Mutating a minibinder against a Cohnella LytTR-type domain

The binder covers a surface of the HTH LytTR-type domain-containing protein from Cohnella that includes the leucine-rich strands near its N-terminus and a neighboring helix bearing several acidic side chains. The 94-residue binder meets this surface with its first and second helices. All structures here are models, and every effect on binding comes from a computed interface score rather than an experiment.

Target sequence: MLLPLLNSRGEHRLLDVKEIVYLQTDGAGKMTIYSYDDEYKMISTVKDLSDLLQESGFVRTDRGTLVHPKRVETFDGILNIVKLRTRNGEVIAPVSGKAQKQIMSYLKSLREVKMDEE

Starting binder sequence: HARRAALRRKRAIQRSARKMVRTAKENLGPNGTPREIKAYARIINRQLKHAGRTLKRFLEENGLSPADFNVKYPGEGGDEFGDDAELVFYFDDQ

In silico complex, binder last:
Amino acid sequence: MLLPLLNSRGEHRLLDVKEIVYLQTDGAGKMTIYSYDDEYKMISTVKDLSDLLQESGFVRTDRGTLVHPKRVETFDGILNIVKLRTRNGEVIAPVSGKAQKQIMSYLKSLREVKMDEE
Amino acid sequence: HARRAALRRKRAIQRSARKMVRTAKENLGPNGTPREIKAYARIINRQLKHAGRTLKRFLEENGLSPADFNVKYPGEGGDEFGDDAELVFYFDDQ
Repeated sequence: MLLPLLNSRGEHRLLDVKEIVYLQTDGAGKMTIYSYDDEYKMISTVKDLSDLLQESGFVRTDRGTLVHPKRVETFDGILNIVKLRTRNGEVIAPVSGKAQKQIMSYLKSLREVKMDEE
Repeated sequence: HARRAALRRKRAIQRSARKMVRTAKENLGPNGTPREIKAYARIINRQLKHAGRTLKRFLEENGLSPADFNVKYPGEGGDEFGDDAELVFYFDDQ
């Protein structure tokens, strides 16, 4: 799936959602999308991106945050954070209490699939 | 300076709108859910509205009238589209 990103000059690009690690709003409708290699900016909402990306397996971990569970390296249930990796190193994203069970269940499922493939 | 830059931005927005709608239809195909179609439409519309508002602001800051550029924004009524989430957007390039 290709996500269209439009800048204020009217130029657009297409981002393959498979490259997205996580995305986060600043609370004012500015979204930052993080891939392994780069950052991208767009004007959108977490709700709209969640509705579009849900079928691609993205999980809303917080009011302002979507993550791809395959990109999560660690979940810390005491701090309620996920740790992800980009080219610039480890990044931390928040996990709300509502999302905790969902993200834990999904991460457990991914581990079980990987072990079965051995 | 400013007038020429504004015309380039207007034309770029218009071209991008047509390409983004085409891409959304191709990506969703016959298997797109109503939720995905609506989300794609809202994502495209919100970005186009922001680009249009930014162009209007640029014109005003440079002493130019948006009316002289025939600038039409994408509609703001995402809720007005009902369930069919039409991806035909509102820049009339006539």

Each mutant is made from the parent sequence, meaning the best design so far, and is compared with it. Mutations are always in the binder.

1. Ile44, in helix 2, only grazes the target's Pro4. What does Ile44 to Tyr do?

Result: The mutant scores far below the parent sequence and is dropped. No reliable bound arrangement emerges, so its contacts are unknown. A large aromatic ring may simply not fit here.

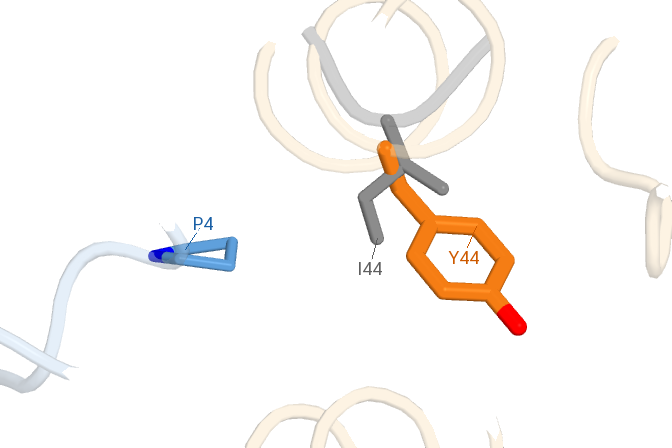
Ile44 to Tyr near the target's Pro4, with the old side chain in gray, the new one in orange and target residues in blue. In every panel, a dashed line is a polar contact in that particular model; the description keeps to bonds found in a majority of the models.

2. Arg46, in helix 2, lies against the target's Ile43, Ser44 and Thr45. How does Arg46 to Tyr fare?

Result: It scores far below the parent sequence and is discarded. Tyrosine only brushes the target's Ile43, and the binder shifts: helix 1 loses contacts with the target's Arg9 and Gly10, while binder Glu36 comes close to the like-charged target Glu55. A rigid ring probably cannot follow this surface as flexible arginine does.

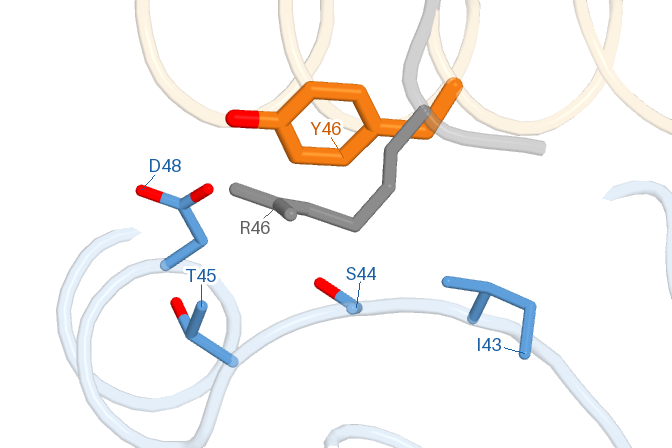
Arg46 to Tyr, with the target's Ile43, Ser44, Thr45 and Asp48.

3. Tyr40, in helix 2, hydrogen-bonds to the backbone of the target's Leu2 and packs against its Pro4 and Leu52. What follows from Tyr40 to Met?

Result: This mutant scores above the parent sequence and replaces it. Methionine gives up the hydrogen bond but keeps the packing, and binder Ile44 now settles against Pro4, although helix 1 loses some contacts. A slimmer, flexible side chain may let the helix sit better on this nonpolar patch.

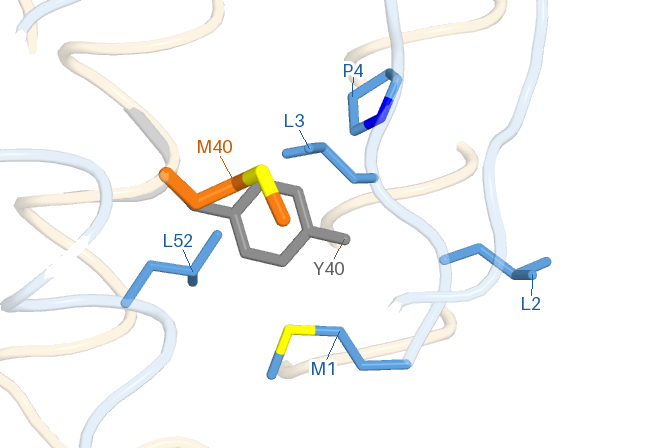
Tyr40 to Met, with the target's Leu2, Pro4 and Leu52.

4. With Met40 in place, Arg46 still touches the target's Ile43, Ser44 and Thr45 and also forms a salt bridge with its Asp48. How does Arg46 to Tyr do in this setting?

Result: Again it scores far below the parent sequence, this time without a trustworthy model of the complex. Tyrosine cannot supply the positive charge, and its failure in both settings suggests that shape matters too. Arg46 stays.

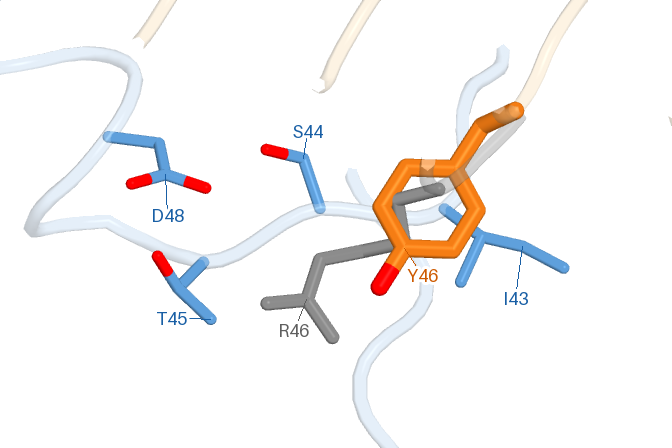
Arg46 to Tyr in the Met40 binder, with the target's Ile43, Ser44, Thr45 and Asp48.

5. The binder's Arg9, in helix 1, makes only glancing contact with the target's Ser8. Does Arg9 to Trp change the score?

Result: The mutant is about level with the parent sequence, which is kept. Tryptophan hydrogen-bonds to the backbone of Ser8 and rests on the target's Ser8 and Arg9. Contacts with this loop at the rim apparently add little.

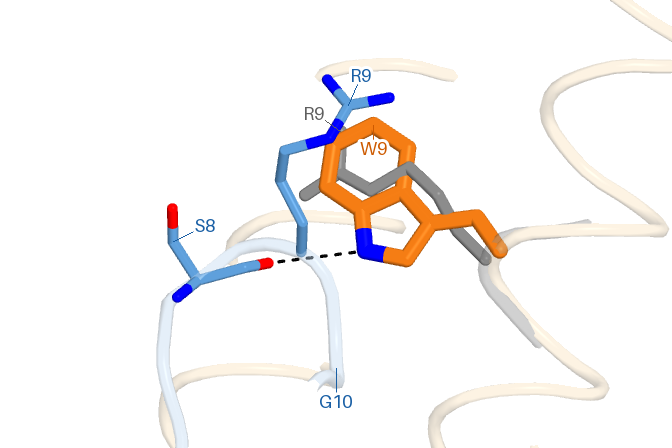
Binder Arg9 to Trp, with the target's Ser8, Arg9 and Gly10.

6. Ile13, in helix 1, just reaches the target's Gly10. What is the effect of Ile13 to Leu?

Result: The score hardly moves, so Ile13 remains. Leucine skims the target's Leu6 instead, and binder Leu48 loses its contact with that residue. Neither isomer engages the target much, which probably explains the tie.

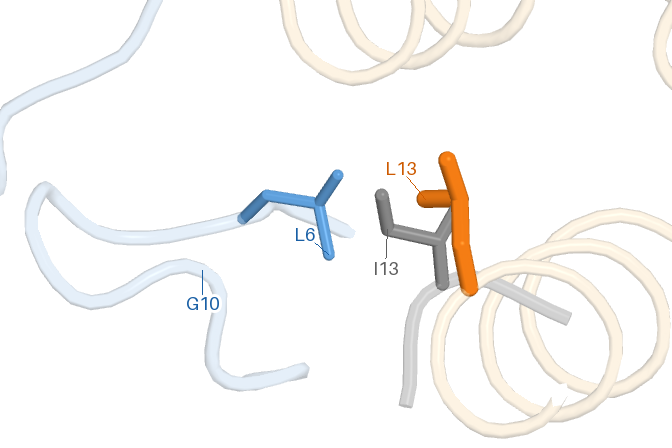
Ile13 to Leu, with the target's Leu6 and Gly10.

7. Glu36, in helix 2, packs against the target's Glu55, another acidic residue. How does Glu36 to Met compare?

Result: The two score about alike, and the parent sequence stands. Methionine makes the same contact. Removing the negative charge brings no evident gain, suggesting that a long side chain serves here whether charged or not.

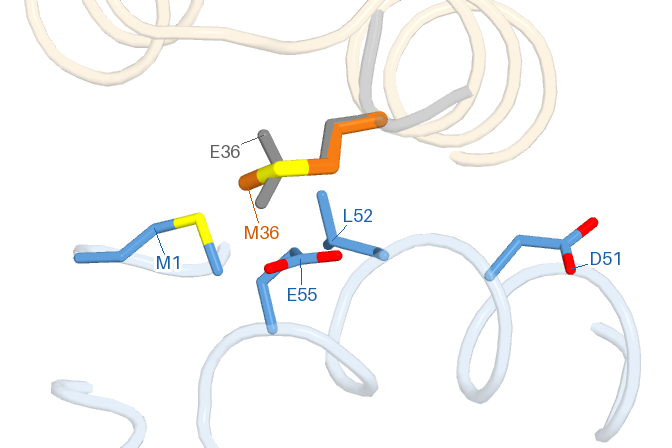
Glu36 to Met, with the target's Asp51, Leu52 and Glu55.

8. Asn27, in helix 1, touches the target's Met1 and Leu2 and hydrogen-bonds to the Leu2 backbone. What comes of Asn27 to Gln?

Result: Scoring above the parent sequence, this mutant takes its place. Glutamine keeps the same contacts. Elsewhere, binder Arg9 regains contact with the target's Arg9, and binder Ser16 recovers a hydrogen bond to the target's His12. The longer side chain may reach the backbone more comfortably, and it suits a helix better, but the local contacts do not explain the gain.

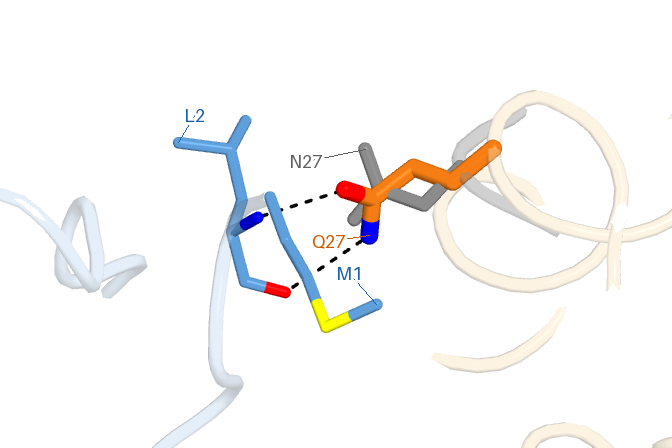
Asn27 to Gln, with the target's Met1 and Leu2.

9. In the binder carrying Met40 and Gln27, Arg9 rests against the target's Arg9. What does Arg9 to Trp do now?

Result: Once more the score is essentially unchanged, and arginine stays. Tryptophan again contacts the target's Ser8 and Arg9, with a hydrogen bond to the Ser8 backbone, and binder Ala51 also reaches Ser8. Even separating two positive charges seems to matter little at this edge.

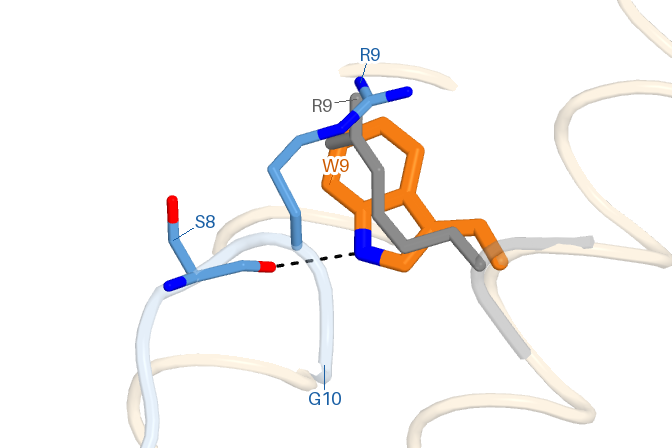
Arg9 to Trp in the Gln27 binder, with the target's Ser8, Arg9 and Gly10.

10. Arg35, in helix 2, packs on the target's Asp51 and hydrogen-bonds to its Gln54. Where does Arg35 to Lys land?

Result: It lands about even with the parent sequence and is not adopted. Lysine preserves those contacts and adds a salt bridge to Asp51. Ion pairs exposed to water often contribute little, which may be the case here.

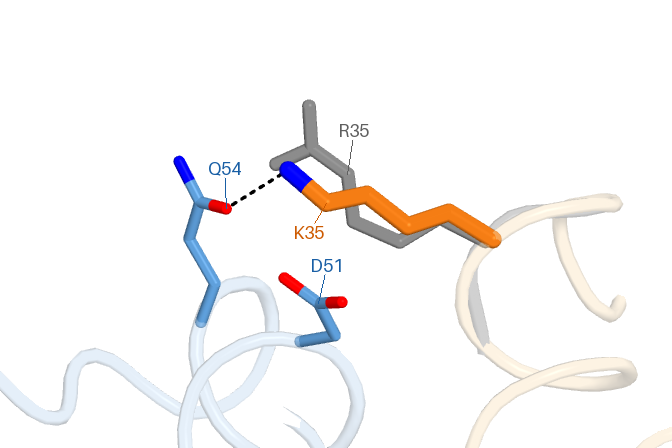
Arg35 to Lys, with the target's Asp51 and Gln54.

11. Gly82 sits in a binder loop and has no consistent contact with the target. Does Gly82 to Ser matter?

Result: No real difference appears, and glycine is retained. Serine makes no lasting contact either, so the position probably lies outside the interface.

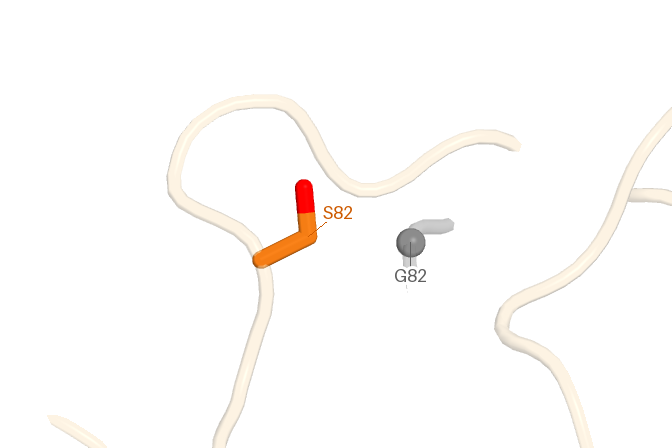
Gly82 to Ser, with the old binder laid onto the new pose and no target residue near enough to draw.

12. Glu36 still lies against the target's Glu55. What happens with Glu36 to Asp, which keeps the charge on a shorter side chain?

Result: The mutant falls far below the parent sequence, with no dependable binding pose, and is rejected. Since glutamate and methionine both work, charge alone is an unlikely cause. Aspartate may be too short to pack, may hold its charge awkwardly near the target's acidic helix, or may destabilize the binder's own helix.

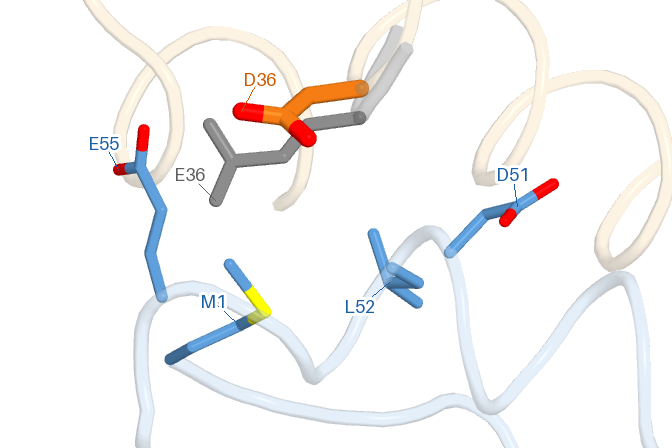
Glu36 to Asp, with the target's Asp51, Leu52 and Glu55.

13. Ala12, in helix 1, sits against the target's Gly10. How does Ala12 to Gln score?

Result: It roughly matches the parent sequence, which carries on. Glutamine touches the target's Glu11 as well as Gly10. There seems to be room for a longer side chain, but little to gain from one.

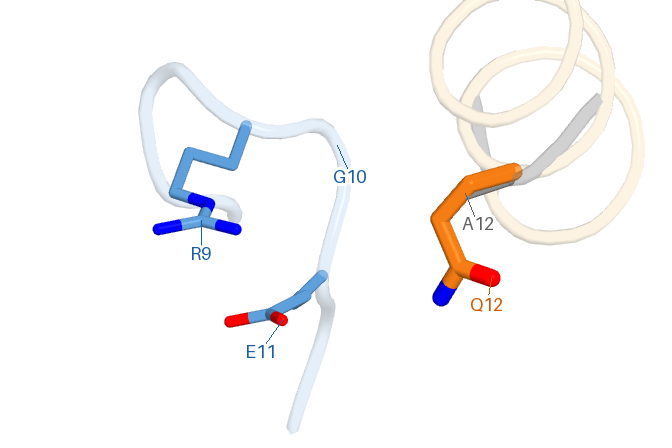
Ala12 to Gln, with the target's Arg9, Gly10 and Glu11.

14. Gln27 contacts the target's Met1 and Leu2 and hydrogen-bonds to the Leu2 backbone. What is the outcome of Gln27 to Glu?

Result: The score holds about steady, and Gln27 is kept. Glutamate makes the same contacts, while the binder's Arg9 contact and its Ser16 hydrogen bond to the target's His12 disappear. This suggests that length matters more than charge here, and that those distant contacts did not drive the gain in mutant 8.

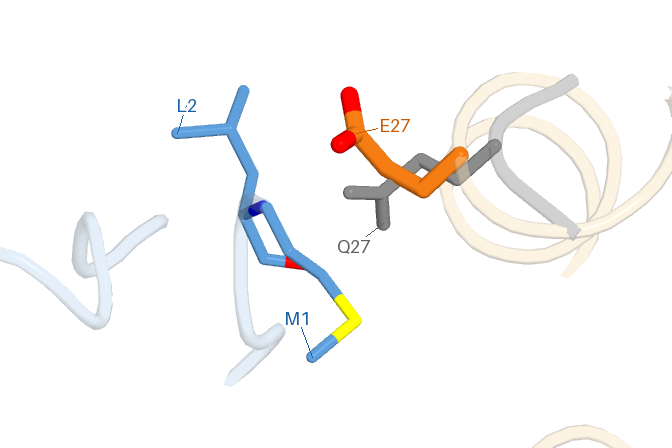
Gln27 to Glu, with the target's Met1 and Leu2.

15. Ser16, in helix 1, hydrogen-bonds to the target's Gly10 backbone and to His12, against which it also packs. How does Ser16 to Ala fare?

Result: It ties, more or less, with the parent sequence, so serine remains. Alanine loses the hydrogen bonding but still rests on His12. A small side chain that fits appears to be enough.

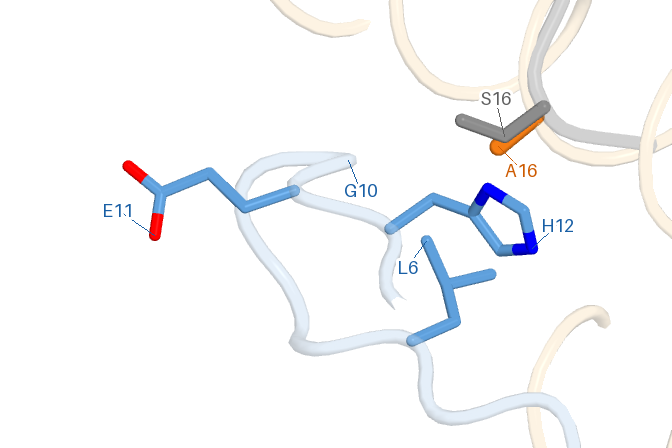
Ser16 to Ala, with the target's Leu6, Gly10, Glu11 and His12.

16. Met20, in helix 1, lies across the target's Pro4, Leu6 and His12. What does Met20 to Leu bring?

Result: Neither design clearly leads, and Met20 stays. Leucine keeps Pro4 and His12 but trades Leu6 for the target's Leu14, while binder Ala51 picks up the target's Ser8. Either hydrophobic side chain seems to cover these strands adequately.

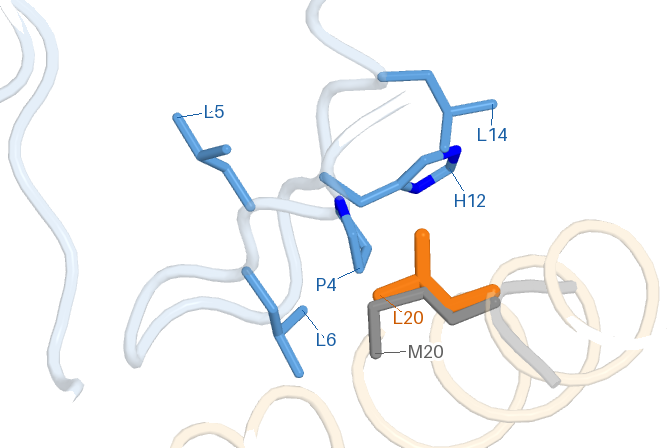
Met20 to Leu, with the target's Pro4, Leu6, His12 and Leu14.

17. Arg35 has its contact with the target's Asp51 and its hydrogen bond to Gln54. What about Arg35 to Thr?

Result: The mutant scores on a par with the parent sequence and is set aside. Threonine touches only Asp51, and binder Arg46 loses its salt bridge to the target's Asp48. Position 35 apparently needs neither length nor charge, and that salt bridge alone is unlikely to explain the importance of Arg46.

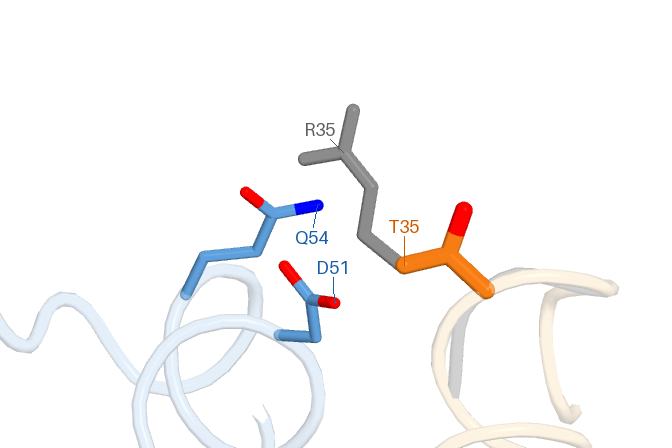
Arg35 to Thr, with the target's Asp51 and Gln54.

18. The binder's Arg9 still leans on the target's Arg9. How does Arg9 to Tyr turn out?

Result: There is no appreciable change, and the parent sequence is retained. Tyrosine packs against the target's Arg9 and Gly10. Binder Ser16 moves its hydrogen bond with the target's His12 to that residue's backbone, and binder Leu48 leaves the target's Leu6. As with tryptophan, an aromatic ring here seems to offer no net benefit.

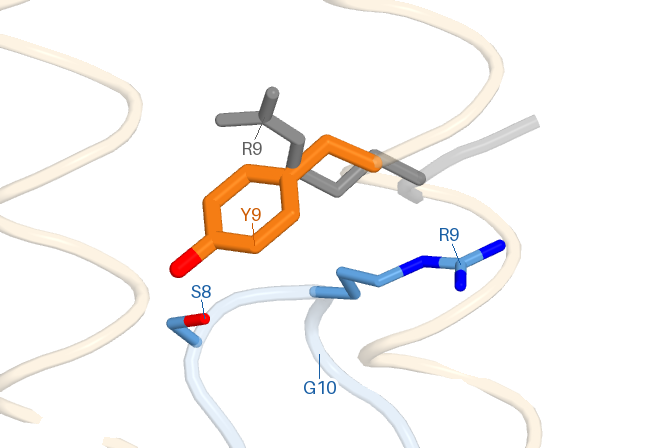
Binder Arg9 to Tyr, with the target's Ser8, Arg9 and Gly10.

19. Gln47, in helix 2, hydrogen-bonds to the backbone of the target's Pro4 and Leu6 and packs against its Leu5 and Leu6. What does Gln47 to Ile do?

Result: It scores far below the parent sequence and is discarded, as the complex can no longer be modelled with confidence. Although the nearby side chains are nonpolar, the strand's backbone presents polar groups. Glutamine's amide can pair with them, whereas isoleucine would probably cover them and leave them unsatisfied.

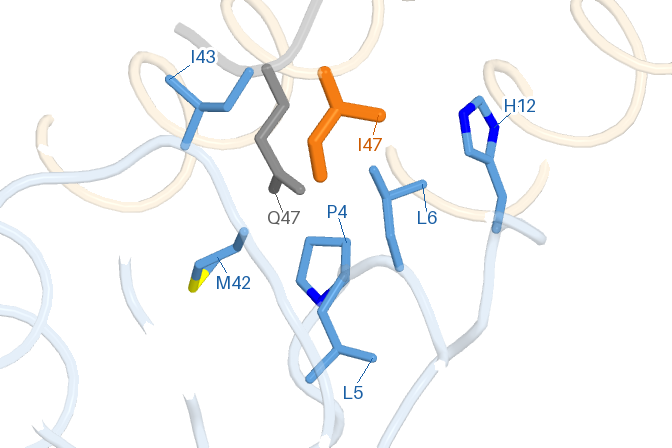
Gln47 to Ile, with the target's Pro4, Leu5, Leu6 and Met42.

The best design overall is mutant 8, which carries Tyr40 to Met and Asn27 to Gln. It scores above the starting binder, and its interface is predicted with confidence.

Final binder sequence: HARRAALRRKRAIQRSARKMVRTAKEQLGPNGTPREIKAMARIINRQLKHAGRTLKRFLEENGLSPADFNVKYPGEGGDEFGDDAELVFYFDDQ

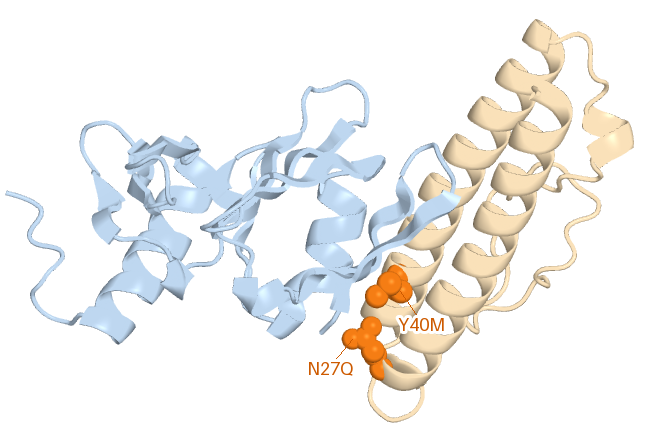
The whole final complex, with the target in pale blue, the binder in pale orange and the side chains that differ from the start as orange spheres.

The predictions favor a binder whose second helix combines backbone hydrogen bonding with snug nonpolar packing. That means glutamine at position 47 to pair with the target's strand, and arginine at 46 along the target's Ile43 to Thr45. Over the target's Pro4 and Leu52, methionine at 40 is preferred to tyrosine, with isoleucine nearby at 44. Position 36 takes a long side chain, glutamate or methionine. Binder Ala39, Arg42 and Ile43 also contact the target's helix, though their importance is untested.

On helix 1, the models favor glutamine or glutamate at 27 to reach the target's Leu2 backbone, and accept methionine or leucine at 20. Positions 9, 12, 13, 16 and 35 tolerate the substitutions tried, and extra contacts there bring no clear gain in predicted binding. The changes to avoid, by these predictions, are tyrosine at 44 or 46, aspartate at 36 and isoleucine in place of the hydrogen-bonding glutamine at 47.